# Nanobody designs against a bacterial SCP2 domain-containing protein

Target, an SCP2 domain-containing protein from bacteria: MPATLSLVDYFSVALPNILRQRAQHATAAGVNIRFVVTGRGGGTWTLRLRPPSACVVQGAEWKADLIVSITVPQMRHMLAGTFDARRAIARGDIDLRGDVSLLKHVAFLLQAQNPAGQTAQAL

Starting nanobody binder, numbered sequentially along the chain: QVQLVESGGGLVQAGGSLTLSCVASGRTRWIFANGWFRQAPGKEREFVAAITRIGGSINYADSVKGRFTISRDDAKNTVYLQMNSLKPEETAVYYCAAGRDNGASPRPDDYDYWGQGTQVTVSS

In silico complex, binder last:
Amino acid sequence: MPATLSLVDYFSVALPNILRQRAQHATAAGVNIRFVVTGRGGGTWTLRLRPPSACVVQGAEWKADLIVSITVPQMRHMLAGTFDARRAIARGDIDLRGDVSLLKHVAFLLQAQNPAGQTAQAL
Amino acid sequence: QVQLVESGGGLVQAGGSLTLSCVASGRTRWIFANGWFRQAPGKEREFVAAITRIGGSINYADSVKGRFTISRDDAKNTVYLQMNSLKPEETAVYYCAAGRDNGASPRPDDYDYWGQGTQVTVSS
């Protein structure tokens, strides 16, 4: 993740723009994915990845098919392409609730932003 | 790996009050929601109230709004349900629930851990 981009700016500006640029892929999943990012600078956001358009909504009012809970530092590693999924799981720095097969849709969005970071998305 | 233990149930006269407590222990790092549900004999489990850890959002069933209050004490890993103006139809086993989603959900399926329940009996 670029050092100057806050997670709030990522989820409120950058990610919505990515979803618009990739609308066909983003809506194909037909699911909602929530991120619960803990610590200073974190928050809760729900990605609506379904027709007619994909979007990001702050909070948890929408039912989520997958909940990704993660610390702020690990979320920043994920966006920067330096996320070590095996280490994060072993350390307990990430929690997954729901249909974990949906992680491929998260990986797709992160690859679109950071193609060199494929090893960070091996969840 | 998370245990929930309810307490504070008992027998109370209609119009009276009770406070239920739920103490969580174990791996609580990723618990973001706490709920209270109740089940009367022959009925399905019914949502009562829920609270989130992040943001402090609260949701009440319509039948208890204004009479019941949910709160939490993070230092004690404890959630409370203050029940005022109790009615005989509120006689039930009350269950504490904890979930790994940061939403004050009325749905039992959104909760991952459950206590064994505490009996509340409201006499007329």

All structures and binding outcomes here are computed rather than measured.

## Design 1: Trp30Tyr

Problem: Trp30, in the binder's CDR1 loop, rests against the target's Ser69, Ile70, Asp93, Ile94 and Asp95. Should Trp30Tyr bind worse than the starting design?

Solution: Yes, it is predicted to bind far worse, and Trp30 stays. The variant cannot be placed reliably on the target. Tyrosine is also aromatic, but its single ring probably covers too little of the surface that tryptophan spans.

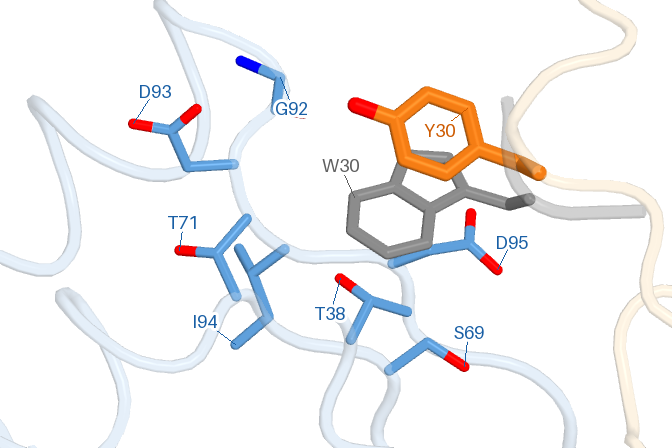
Trp30Tyr laid onto the earlier design's pose, with the old side chain gray, the new one orange and target residues, including Ser69, Asp93 and Ile94, blue. Dashes in these pictures mark polar contacts in a single prediction; the description keeps to bonds found in a majority of the models.

## Design 2: Asp101Asn

Problem: Asp101, in the binder's CDR3 loop, touches the target's Arg34 and Ile67 and forms a salt bridge with the arginine. Does Asp101Asn improve predicted affinity?

Solution: No, predicted affinity drops, so Asp101 is kept. Asn101 still touches Ile67 and hydrogen-bonds to Arg34, while the binder's Asn102 loses contact with target Val36. A neutral amide likely holds the positive arginine less firmly than a carboxylate does.

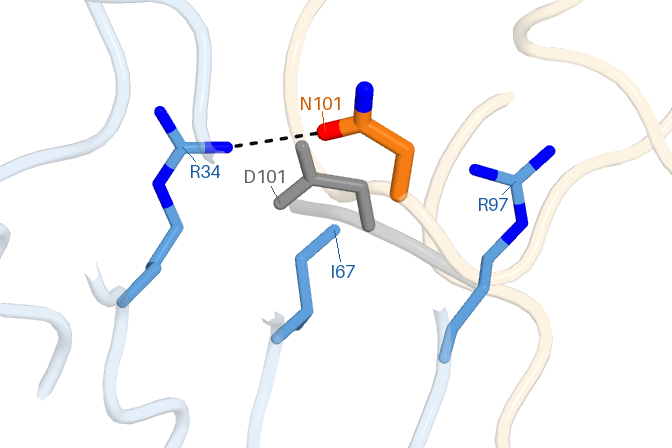
Asp101Asn with the target's Arg34, Ile67 and Arg97.

## Design 3: Arg100Thr

Problem: The binder's Arg100, in CDR3, forms a salt bridge with target Asp95 and lies against target Arg97, despite their shared positive charge. Should Arg100Thr bind better or worse than the best design so far?

Solution: Worse; computed binding falls sharply, and the mutation is dropped. No dependable bound structure emerges. Short, neutral threonine presumably supplies neither the reach nor the charge to pair with Asp95.

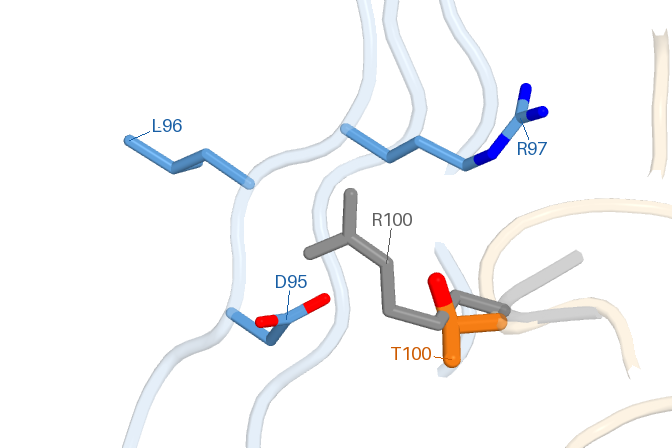
Arg100Thr laid onto the earlier design's pose, beside the target's Asp95, Leu96 and Arg97.

## Design 4: Phe32Leu

Problem: The binder's Phe32, in CDR1, sits against the target's Val36, Thr38 and Ser69. Should we expect Phe32Leu to bind worse than the best design so far?

Solution: No, it is expected to bind better, and Leu32 is carried forward. Leucine keeps only the Val36 contact. The binder's Trp30 now also touches target Thr38 and Thr71 and hydrogen-bonds to the backbone of target Gly92, although binder Asp101 loses its packing against target Arg34. The smaller hydrophobic side chain may give the tryptophan room to settle more fully.

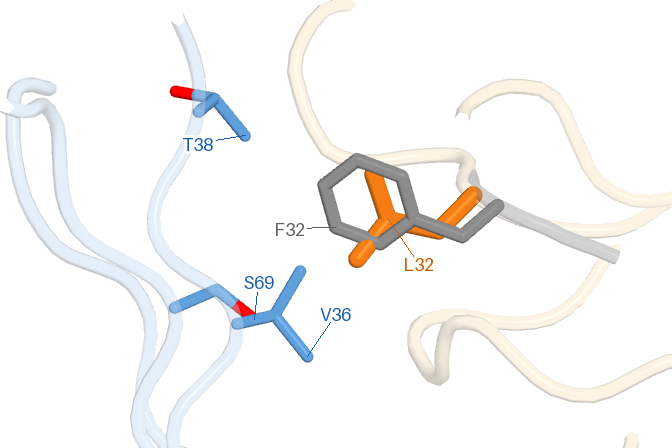
Phe32Leu with the target's Val36, Thr38 and Ser69.

## Design 5: Asp110Tyr

Problem: The binder's Asp110, in CDR3, only grazes the target's Lys63 and Arg97. Does Asp110Tyr raise the modelled affinity?

Solution: No, modelled affinity drops steeply, and Asp110 remains. Tyr110 makes a backbone hydrogen bond to Arg97, and binder Asp101 regains its packing against target Arg34, so the contacts do not explain the loss. Removing a negative charge near two positive side chains may be responsible.

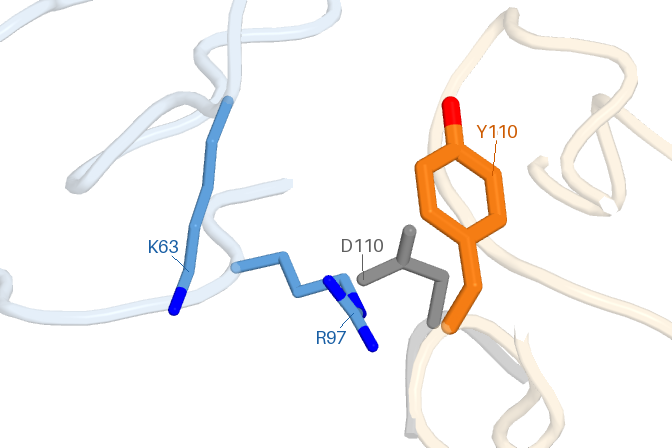
Asp110Tyr with the target's Lys63 and Arg97.

## Design 6: Arg100Ser

Problem: The binder's Arg100 now lies against both Asp95 and Arg97 of the target, keeping its salt bridge to Asp95. Is Arg100Ser likely to bind better or worse than the best design so far?

Solution: Much worse, by prediction, so arginine stays. The variant's position on the target is uncertain. Serine can form hydrogen bonds, but it is probably too small to replace the packing, and it has no charge to offer Asp95.

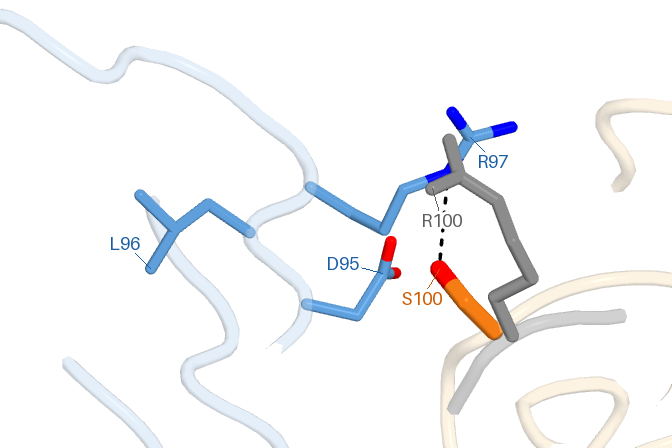
Arg100Ser with the target's Asp95, Leu96 and Arg97.

## Design 7: Arg107Asp

Problem: The binder's Arg107, in CDR3, sits close to the target's Lys63, which is also positive. Should Arg107Asp bind worse than the best design so far?

Solution: No, it is predicted to bind better, and Asp107 joins Leu32 in the best design so far. The aspartate forms a salt bridge with Lys63. Reversing the charge likely turns a repulsion into an attraction.

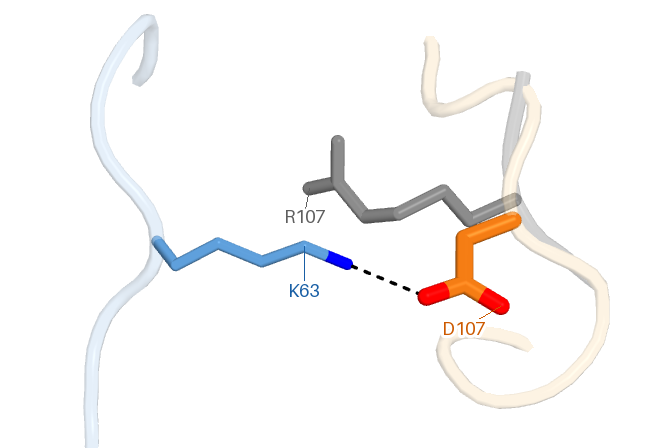
Arg107Asp with the target's Lys63.

## Design 8: Arg100Asp

Problem: The binder's Arg100 pairs with the target's negative Asp95 while lying beside its positive Arg97. Does Arg100Asp improve computed affinity?

Solution: No, computed affinity falls a long way, and the mutation is set aside. There is no trustworthy model of the complex. Aspartate might suit Arg97, but it gives up the salt bridge to Asp95 and would probably repel that residue. A charge reversal has to be weighed against every neighbour.

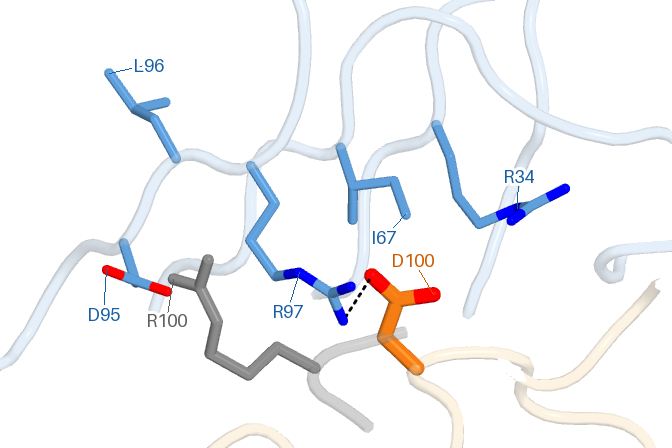
Arg100Asp with target residues including Arg34, Asp95 and Arg97.

## Design 9: Arg100Trp

Problem: Besides its salt bridge, the binder's Arg100 lays a long side chain against target Asp95 and Arg97. Should Arg100Trp bind better or worse than the best design so far?

Solution: Worse; predicted binding weakens greatly, and Arg100 is retained. The variant finds no convincing placement. Tryptophan offers plenty of surface, which suggests that bulk alone cannot stand in for a flexible, positively charged side chain.

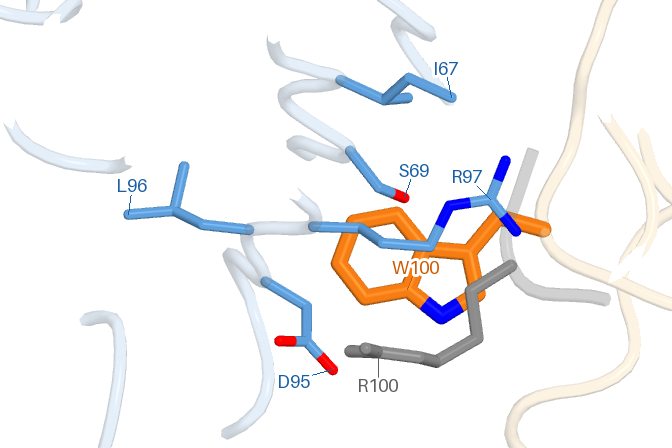
Arg100Trp with target residues including Ile67, Asp95 and Arg97.

## Design 10: Ile58Thr

Problem: Ile58, in the binder's CDR2 loop, has no consistent contact with the target. Would Ile58Thr be expected to bind worse than the best design so far?

Solution: No, expected binding is about the same, and the mutation is not carried forward. Thr58 makes no lasting contact either, which probably explains the tolerance. Elsewhere, a backbone hydrogen bond between binder Asp110 and target Arg97 disappears without evident cost.

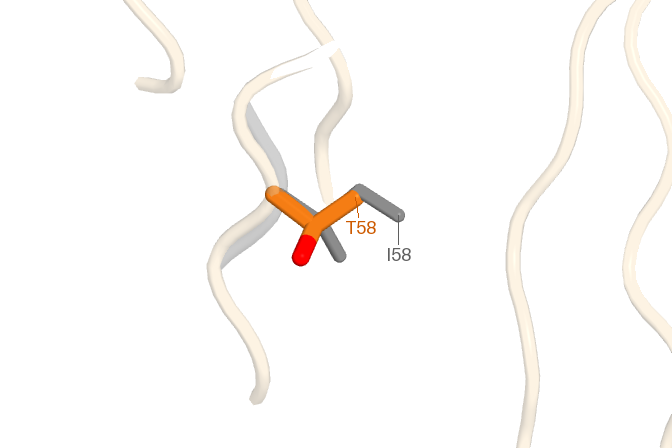
Ile58Thr, with no target residue near enough to be drawn.

## Design 11: Arg29Asn

Problem: The binder's Arg29, in CDR1, hydrogen-bonds to the target's backbone at Arg91 and Gly92 and forms a salt bridge with its Asp93. Does Arg29Asn strengthen predicted binding?

Solution: No, predicted binding is far weaker, so Arg29 stays. Asn29 loses those interactions and merely brushes target Thr38. The shorter, uncharged side chain seems unable to engage the backbone and the acid together.

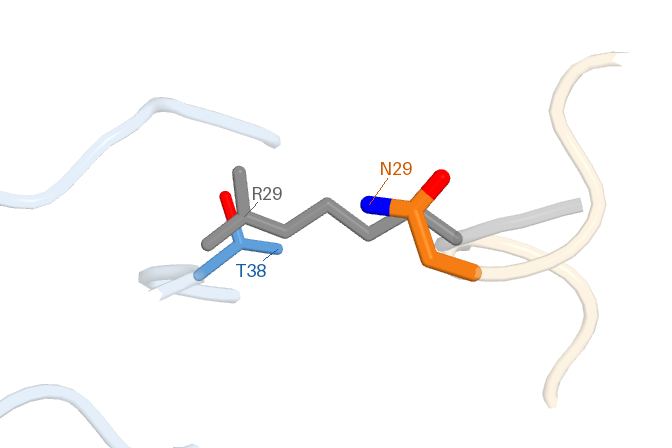
Arg29Asn, with the old binder laid onto the new pose, near the target's Thr38.

## Design 12: Ile54Pro

Problem: The binder's Ile54, in CDR2, leans on the target's Thr38. Should Ile54Pro bind better or worse than the best design so far?

Solution: Worse; modelled binding drops, and Ile54 is kept. Pro54 has no stable contact with the target. The lost packing is the likely cause, though proline's rigid ring could also alter the loop's shape.

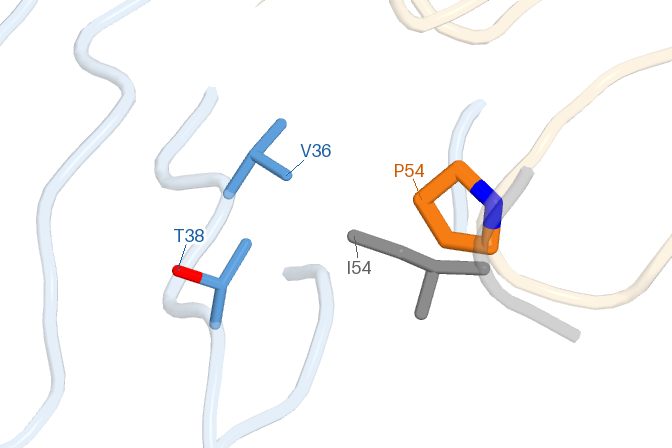
Ile54Pro with the target's Val36 and Thr38.

## Design 13: Arg100Gln

Problem: The binder's Arg100 runs alongside target Arg97 and makes its salt bridge with target Asp95. Should Arg100Gln bind worse than the best design so far?

Solution: Yes, it is computed to bind far worse and is discarded. Its bound arrangement is unresolved. Glutamine is fairly long and can donate hydrogen bonds, yet it is neutral, which again points to the importance of arginine's charge.

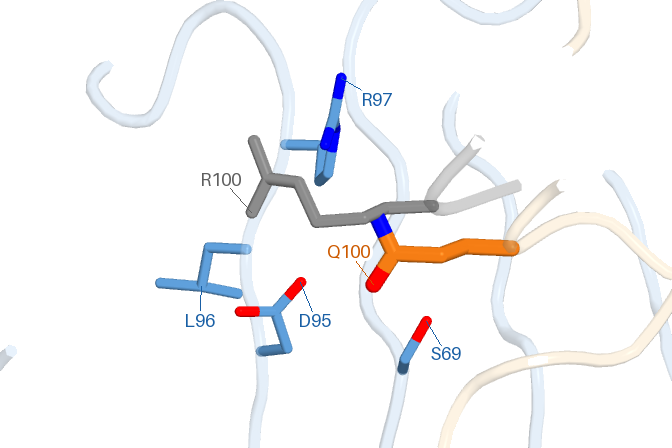
Arg100Gln with the target's Ser69, Asp95, Leu96 and Arg97.

## Design 14: Gly103Met

Problem: The binder's Gly103, in CDR3, makes only faint contact with the target's Ala60. Does Gly103Met improve the expected affinity?

Solution: No, expected affinity holds about steady, and Gly103 remains. Met103 rests against target Ala60 and Lys63. The added contact may only offset the cost of holding a flexible side chain in place.

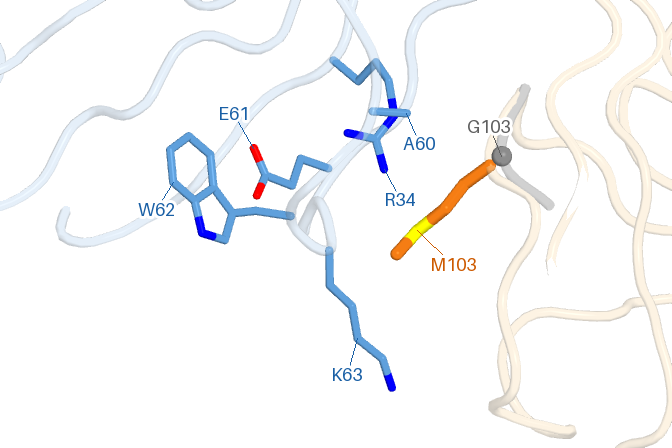
Gly103Met with target residues including Ala60, Trp62 and Lys63.

## Design 15: Asp110Gln

Problem: In the best design so far, the binder's Asp110 has a salt bridge with target Lys63 and a backbone hydrogen bond to target Arg97. Is Asp110Gln likely to bind better or worse?

Solution: Worse; predicted binding declines, so Asp110 stays. Gln110 keeps the backbone hydrogen bond but loses the salt bridge. Together with Asp110Tyr, this suggests that the negative charge is what counts here.

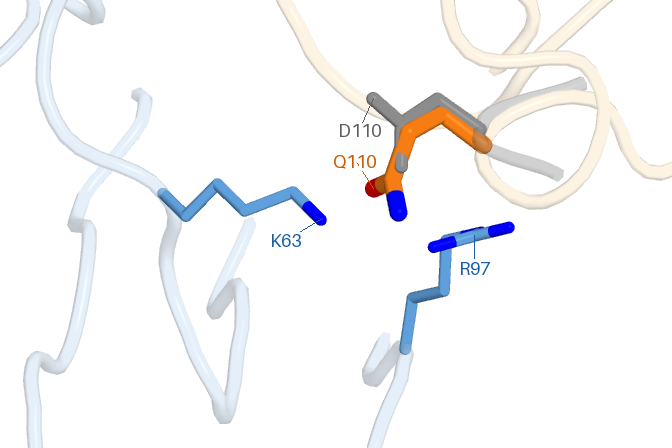
Asp110Gln with the target's Lys63 and Arg97.

## Design 16: Asp112Asn

Problem: The binder's Asp112, in CDR3, presses against the target's Arg97 and forms a salt bridge with it. Should Asp112Asn bind worse than the best design so far?

Solution: Yes, far worse according to the prediction, and Asp112 is retained. The variant cannot be positioned with any certainty. Because asparagine is nearly the same shape as aspartate, the missing charge is the most plausible cause.

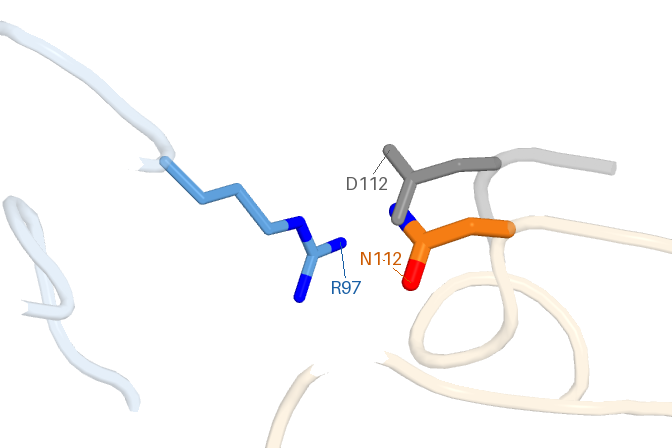
Asp112Asn with the target's Arg97.

## Design 17: Arg100His

Problem: The binder's Arg100 contacts target Asp95 and Arg97, pairing its charge with the former. Does Arg100His improve modelled affinity?

Solution: No, modelled affinity falls sharply, and arginine stays. No reliable complex is predicted. Histidine is shorter and mostly uncharged at neutral pH, so it probably cannot sustain the salt bridge.

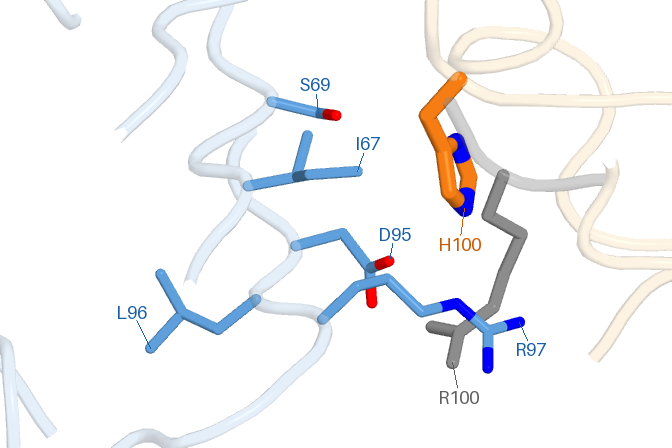
Arg100His with target residues including Ile67, Asp95 and Arg97.

## The final design

The best design overall carries Phe32Leu and Arg107Asp. It is predicted to bind far better than the starting design, and its interface is modelled with confidence.

Final sequence: QVQLVESGGGLVQAGGSLTLSCVASGRTRWILANGWFRQAPGKEREFVAAITRIGGSINYADSVKGRFTISRDDAKNTVYLQMNSLKPEETAVYYCAAGRDNGASPDPDDYDYWGQGTQVTVSS

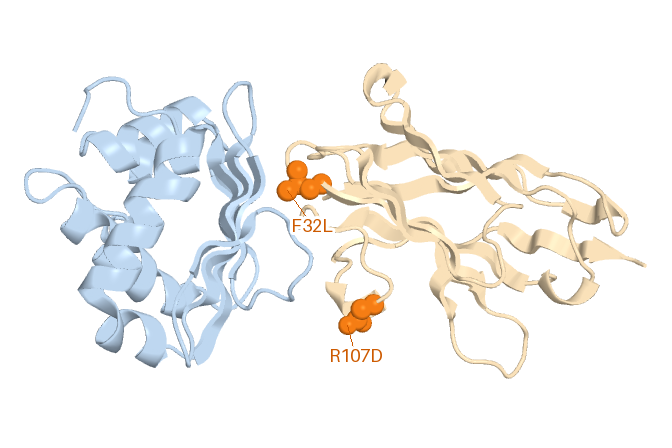
The whole final complex, with the target pale blue, the binder pale orange and the side chains that differ from the start as orange spheres.

## What this target wants from a binder

The predictions favor a binder that matches the target's mixed charges. Binder arginines at 29 and 100 pair with the target's Asp93 and Asp95, respectively. Binder aspartates meet the target's positive residues: 101 faces Arg34, 107 and 110 face Lys63, and 112 faces Arg97.

For packing, they favor tryptophan at binder position 30, spread across the target's strands around Ser69 and Ile94. Leucine is preferred to phenylalanine at 32, against target Val36, and isoleucine to proline at 54, against target Thr38. The mutations tried at binder positions 58 and 103 make little predicted difference.

The predictions argue against shrinking the binder's Trp30, neutralizing its salt bridges or placing a positive charge beside target Lys63. They argue most consistently against replacing its Arg100, where every substitute tried, whether small, polar, acidic or aromatic, is computed to bind far worse.